Substitutions in a minibinder against a PadR family regulator

The target is a PadR family transcriptional regulator from the DPANN group, or possibly one domain of it.

Target sequence: MENKKQNSRSRGRPEYSIIRERITDILYFNGPTHGYNIYKIYRELFGKVTARVIYYHLKKGLSKGIFKIAKIEKQKGEFSWGTEAEHIYYELTERATPAADPKIRNYIENIKQKKLESKEK

Starting minibinder: MSEAEKYARVAELRRQLKEAIKNGDKQAFKKAIEEAFDLAFELKDPKLANELMRILEQAPQDPGDKQLKREEAEADEEAQQ

Every structure and every effect on binding described here comes from computation rather than experiment.

The first design makes two substitutions in the starting binder, Asp38Glu in helix 2 and Asp65Phe in the loop before helix 4. The aspartates form salt bridges with target Arg43 and Arg52, respectively. Predicted affinity decreases, so the starting sequence remains the current lead. The variant cannot be placed reliably on the target, and disturbing either charge pair could be responsible.

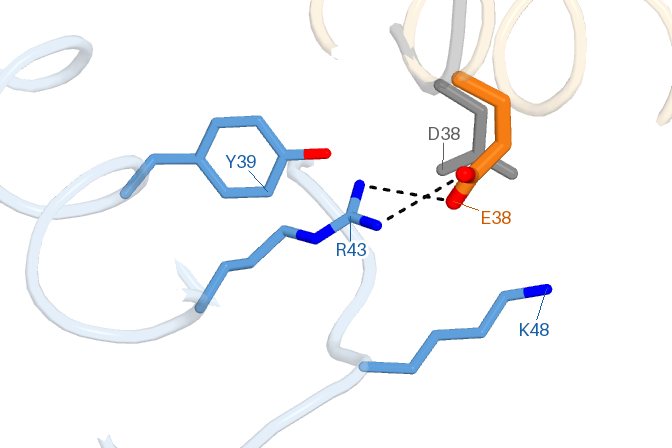
Asp38Glu beside target Tyr39, Arg43 and Lys48, with the old side chain gray, the new one orange and target residues blue. Each close-up shows one of several predicted models, with close polar atoms joined by dashes; some don't hold up in repeat predictions, and the text doesn't count them.

Next, Leu56Tyr in helix 3 is paired with Glu71Asp in helix 4. Leu56 rests on target Ala51 and Arg52, while Glu71 lies against target Val49, Thr50 and Val53 and hydrogen bonds to the side chain and backbone of Thr50. By the model, this design is far less likely to bind. No trustworthy pose emerges, but tyrosine may crowd the leucine's site, or aspartate may be too short to reach Thr50.

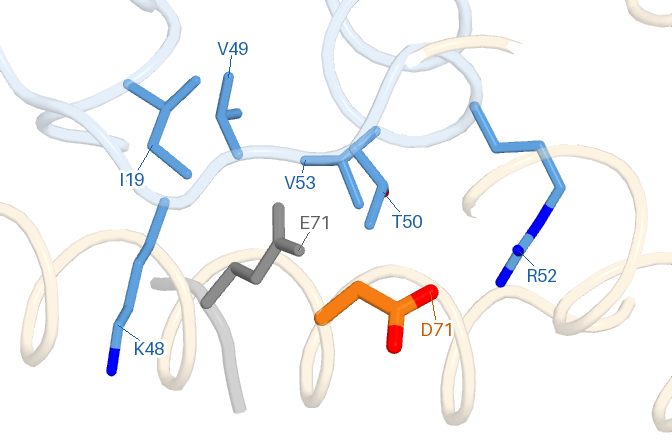
Glu71Asp overlaid on the earlier pose, near target Val49, Thr50 and Val53.

Phe41Met replaces a helix 2 ring that lies against target Lys40 and Arg43. The substitution is predicted to be harmless, though it brings no gain and is not kept. Methionine holds both contacts and adds target Tyr39, which suggests that a flexible nonpolar chain can cover this surface about as well as a ring.

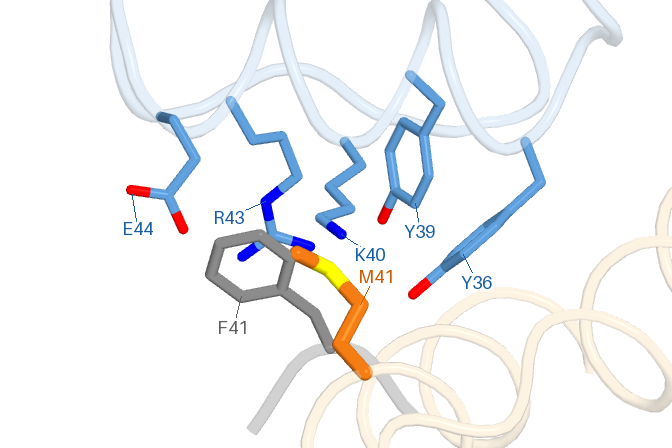
Phe41Met with target Tyr39, Lys40 and Arg43.

In helix 4, Ala75Phe enlarges a residue that touches target Ile19. Predicted affinity decreases. The ring settles on target Val49, Thr50 and Val53 instead, and the pose shifts. Binder Glu71 gains a salt bridge to target Arg52 but loses Val49 and its bond to the Thr50 backbone, so the phenylalanine may be competing for a surface already in use.

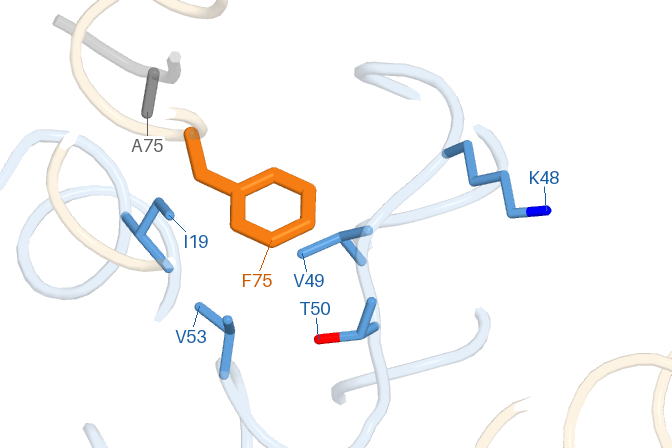
Ala75Phe near target Ile19, Val49, Thr50 and Val53, with the old binder overlaid on the new pose.

Ala75Ser adds only a hydroxyl to the same alanine beside target Ile19. This is predicted to be harmful. Serine scarcely reaches Ile19, and binder Glu72 loses its hydrogen bond to that residue's backbone. A short polar group plausibly gives up a nonpolar contact without finding a partner of its own.

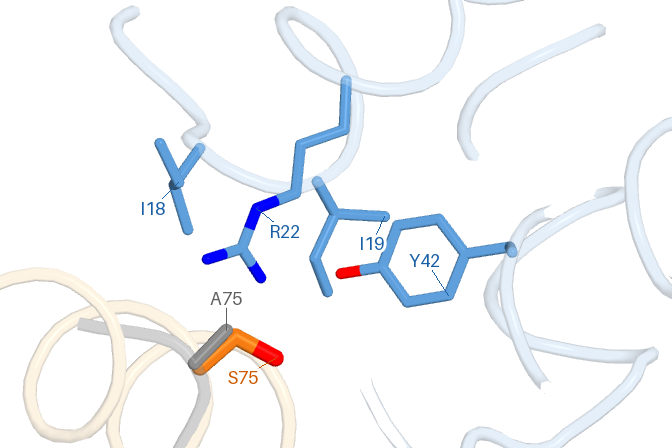
Ala75Ser with target Ile18, Ile19 and Arg22.

Ala75Gln exchanges that methyl group on target Ile19 for a longer amide side chain. Predicted affinity is about unchanged, and the current lead stays. Glutamine hydrogen bonds to target Thr50 and touches Val53, while binder Glu78 loses its salt bridge to target Arg22. The new hydrogen bonds may offset the losses, a compensation that neither phenylalanine nor serine provides.

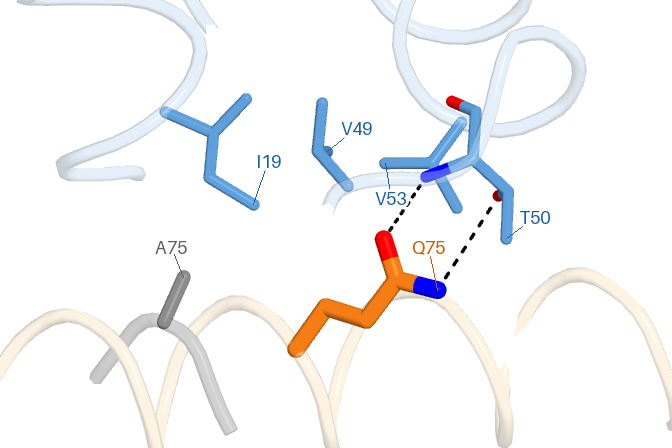
Ala75Gln near target Ile19, Thr50 and Val53, with the old binder overlaid on the new pose.

Another design combines Phe41Trp with Ala49Val in helix 3. Phe41 covers target Lys40 and Arg43, and Ala49 sits against target Tyr36. The pair is less likely to bind, by the model. Both new residues keep those partners and tryptophan adds target Tyr39, so the contacts offer little explanation. Extra bulk at either site is a possible cause.

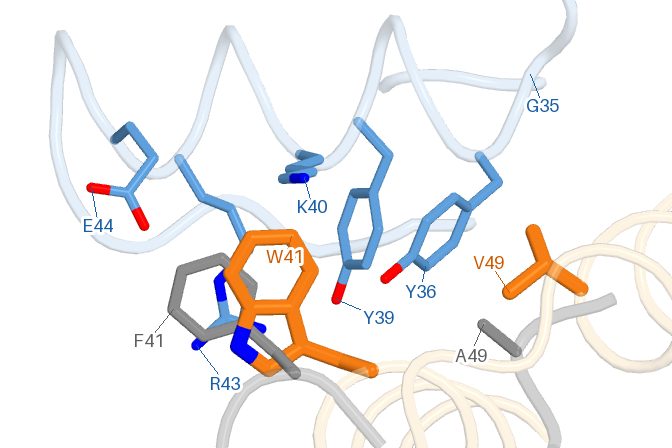
Phe41Trp and Ala49Val with target Tyr36, Tyr39, Lys40 and Arg43.

Glu71Lys and Asp76Pro both fall in helix 4, where Glu71 hydrogen bonds to target Thr50 and Asp76 only grazes target Tyr16 and Ile18. Predicted affinity decreases sharply, and there is no dependable pose to inspect. Lysine cannot accept hydrogen bonds as glutamate does, and proline tends to break helices, so either could be at fault.

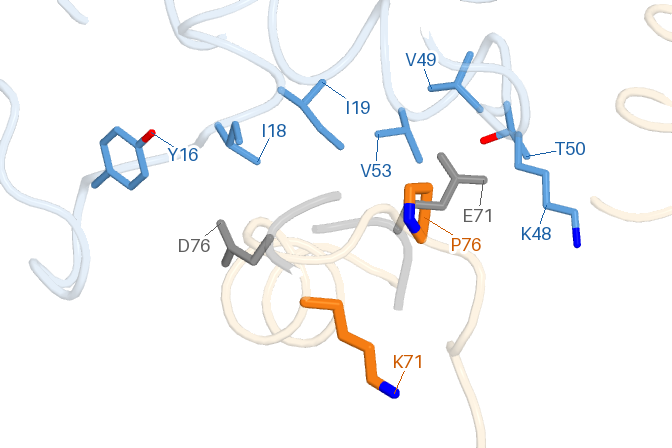
Glu71Lys and Asp76Pro overlaid on the earlier pose, near target Tyr16, Ile18 and Thr50.

Glu51Leu removes a charge from helix 3, at a residue touching target Phe79 and Trp81. By the model, binding is about as likely as before, and the substitution is not carried forward. Leucine keeps only the Trp81 contact. A more hydrophobic side chain may suit these rings, with the lost contact cancelling any benefit.

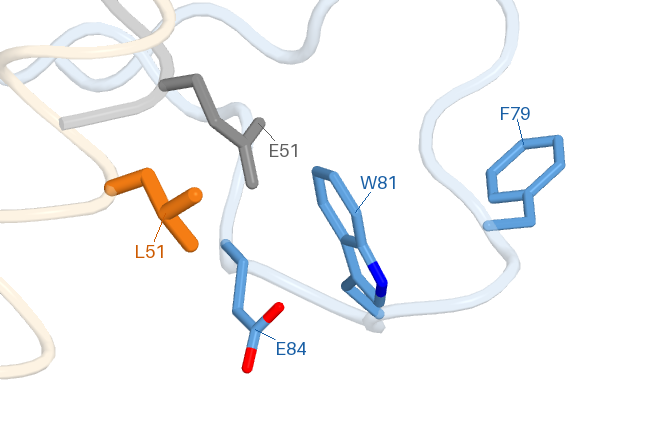
Glu51Leu with target Phe79, Trp81 and Glu84.

Near the end of helix 4, Glu78Tyr replaces the salt bridge partner of target Arg22. The substitution is predicted to be harmful. Tyrosine lies against target Phe46 and Lys48, while binder Gln67 and Glu71 lose contacts around target Thr50. The new packing apparently does not repay these losses and the missing charge pair.

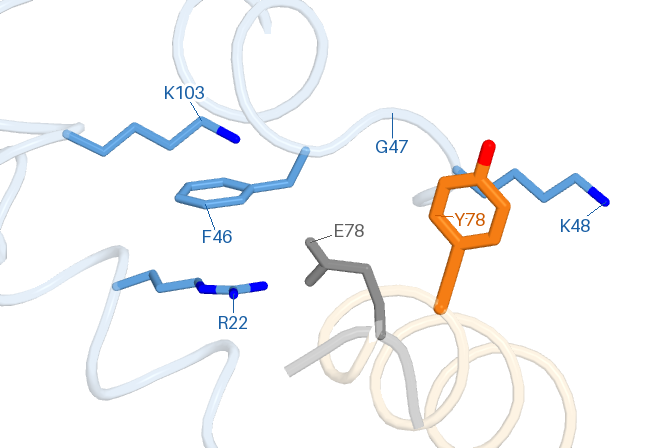
Glu78Tyr with target Arg22, Phe46 and Lys48.

Arg54Ile in helix 3 comes together with Asp65Tyr. Arg54 only brushes target Glu84, Ala85 and Glu86, whereas Asp65 pairs with target Arg52. Predicted affinity decreases. In a shifted pose, isoleucine meets target Phe79 and Ala85, but tyrosine makes little contact with Arg52. The tyrosine is a reasonable suspect, although this design cannot separate the two effects.

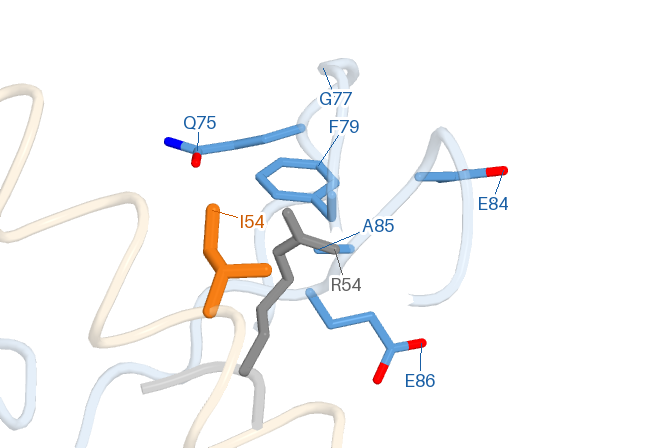
Arg54Ile with target Phe79, Glu84, Ala85 and Glu86.

Glu34Asp shortens a helix 2 residue that touches target Thr50 and forms a salt bridge with Arg52. Predicted affinity increases greatly, and this design becomes the current lead. Aspartate keeps both interactions and also nestles against Arg52. Elsewhere, binder Phe41, Met53 and Gln61 gain contacts with target Tyr39, Tyr36 and Tyr56, respectively. A likely reading is that the shorter acid preserves the charge pair while letting the binder sit more snugly.

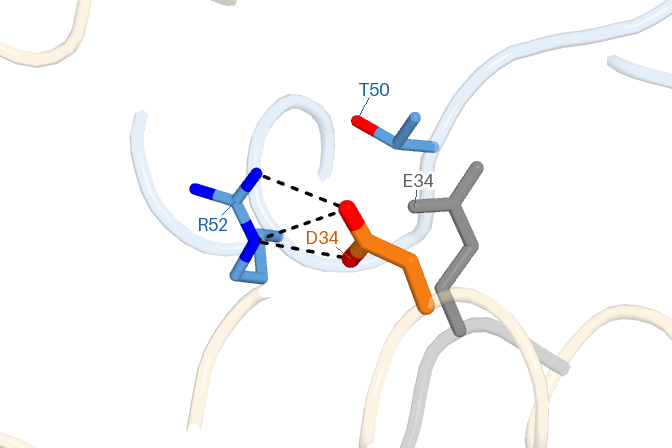
Glu34Asp with target Thr50 and Arg52.

With Asp34 in place, Asp65Tyr is tested alone, again replacing the loop's salt bridge partner for target Arg52. It is predicted to be very harmful. Tyrosine finds no stable partner, the pose shifts, and binder Asp34 no longer packs against Arg52. Here the effect belongs to one substitution, and it suggests that an aromatic ring is a poor replacement for this small acid, in line with both earlier designs that changed it.

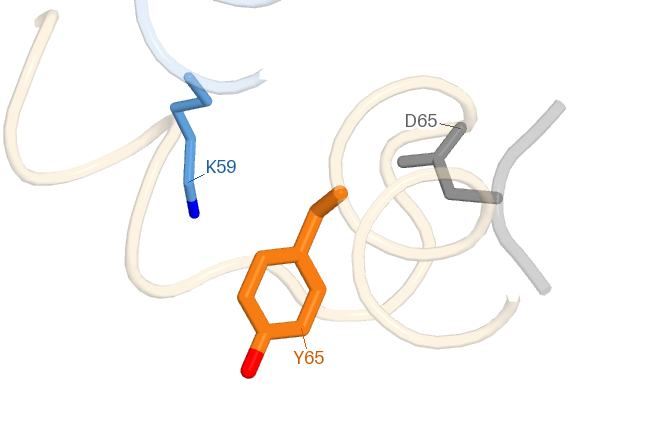
Asp65Tyr and target Lys59, with the old binder overlaid on the new pose.

Gln67His and Glu72Ser alter helix 4. In the current lead, Gln67 touches target Thr50 and Val53, and Glu72 hydrogen bonds to target Ser17 and the backbone of Ile18 and Ile19. Predicted affinity stays about level, and neither is kept. The pose shifts, leaving histidine without a steady partner and serine against target Tyr56. Binder Asp76 now bonds to target Ser17 and binder Glu71 pairs with target Arg52, so neighboring acids seem to compensate.

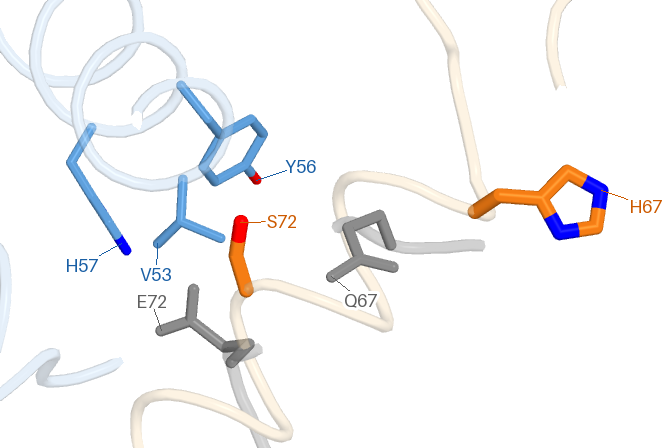
Gln67His and Glu72Ser near target Val53, Tyr56 and His57, with the old binder overlaid on the new pose.

Ala49Gly removes the helix 3 methyl group that rests on target Tyr36. The substitution is predicted to be helpful and joins Asp34 in the current lead. Glycine hardly contacts Tyr36, but binder Asn50 switches its hydrogen bond from target His87 to His34, binder Arg54 meets target Glu86, and binder Glu57 bonds to target Tyr90. Glycine usually costs helix stability, so the extra room may be worth more here, letting the helix settle against the target's strands. That would also fit the earlier design containing valine at this position.

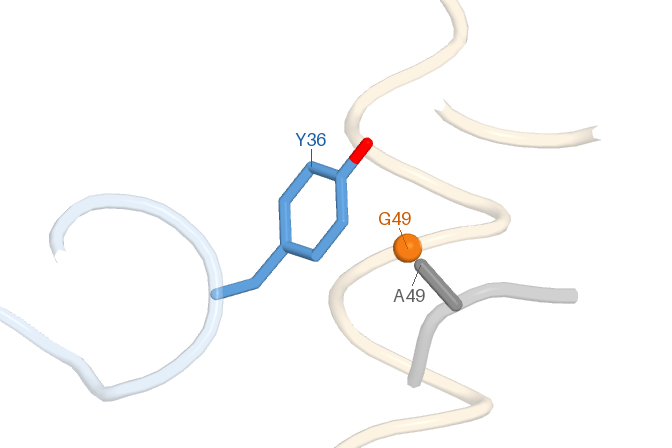
Ala49Gly with target Tyr36.

Phe41Asn is then combined with Glu71Met. Phe41 now covers target Lys40, Arg43 and Glu44, and Glu71 still hydrogen bonds to target Thr50. By the model, the result is less likely to bind. Asparagine trades the ring's packing for a hydrogen bond to target Tyr39, while methionine touches target Arg52 and Val53 without bonding to Thr50. Either exchange could account for the decline.

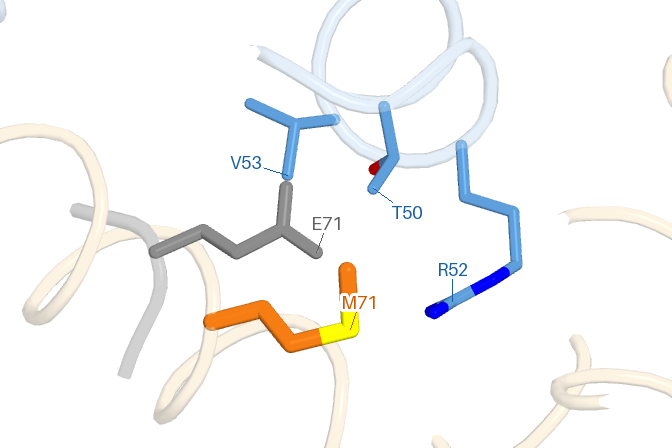
Glu71Met near target Thr50, Arg52 and Val53, with the old binder overlaid on the new pose.

Glu57Gln and Glu72Ala remove two acids. Glu57, in helix 3, lies against target Tyr55 and Ile88, with hydrogen bonds to Tyr55 and Tyr90. Glu72, in helix 4, bonds to target Ser17 and His57 and touches Ile19. Predicted affinity increases, and both substitutions enter the current lead. Glutamine keeps the packing without the hydrogen bonds, and alanine rests on target Tyr56, as does binder Lys69. Binder Leu68 gains contact with target Arg52, while binder Asp65 loses its salt bridge there. Better packing around Tyr56 may outweigh the lost polar contacts, but neither substitution can be credited alone.

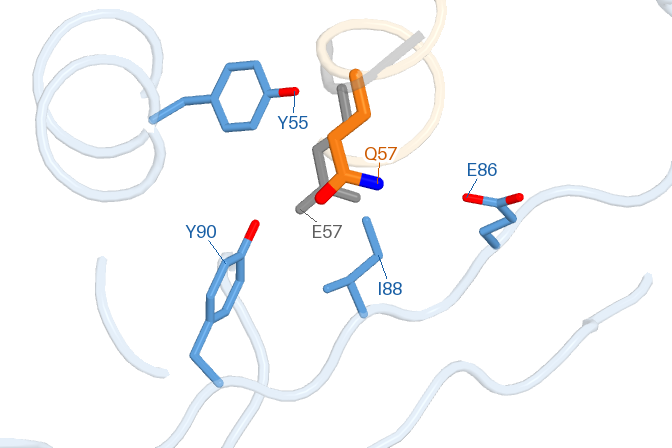
Glu57Gln with target Tyr55, Glu86, Ile88 and Tyr90.

This last design is the best overall. It carries Glu34Asp, Ala49Gly, Glu57Gln and Glu72Ala, its interface is modelled with confidence, and its predicted affinity is far above that of the start.

Final minibinder: MSEAEKYARVAELRRQLKEAIKNGDKQAFKKAIDEAFDLAFELKDPKLGNELMRILQQAPQDPGDKQLKREAAEADEEAQQ

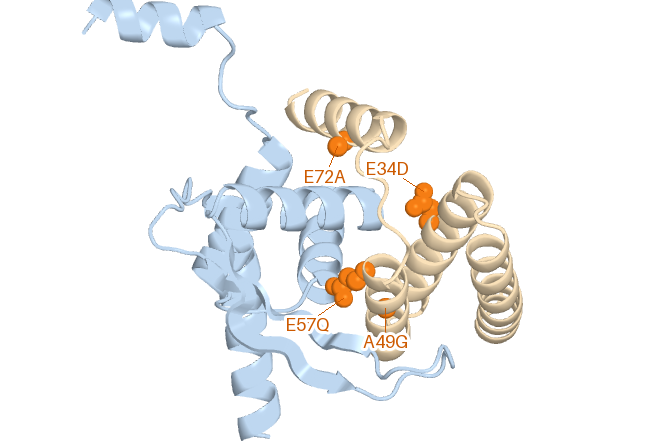
The final complex, with the target pale blue, the binder pale orange and side chains that differ from the start as orange spheres.

Against this target, the predictions favor acids facing the basic residues, with nonpolar packing alongside. Target Arg52 is central: in the final model it pairs with binder Asp34 and Glu71 and is flanked by binder Ile33, Leu56 and Leu68. The short acid at position 34 gives the largest predicted gain. Binder Asp38 pairs with target Arg43 and Lys48, while binder Phe37, Phe41 and Met53 cover the target helix from Gly35 to Glu44. Methionine serves about as well as phenylalanine at 41. Binder Ile55 and helix 1 cover target Phe79 and Trp81.

The predictions also favor glycine at binder position 49 and, as a pair, glutamine at 57 with alanine at 72. That arrangement puts a small side chain on target Tyr56 and leaves binder Asp76 to hydrogen bond around target Ser17.

In the binder, they disfavor tyrosine at 65 or 78 and phenylalanine or serine at 75. Position 65 seems best left as aspartate, even though its salt bridge is absent from the final model. Keeping Glu71 also looks prudent, with the caveat that every design replacing it carries a second substitution.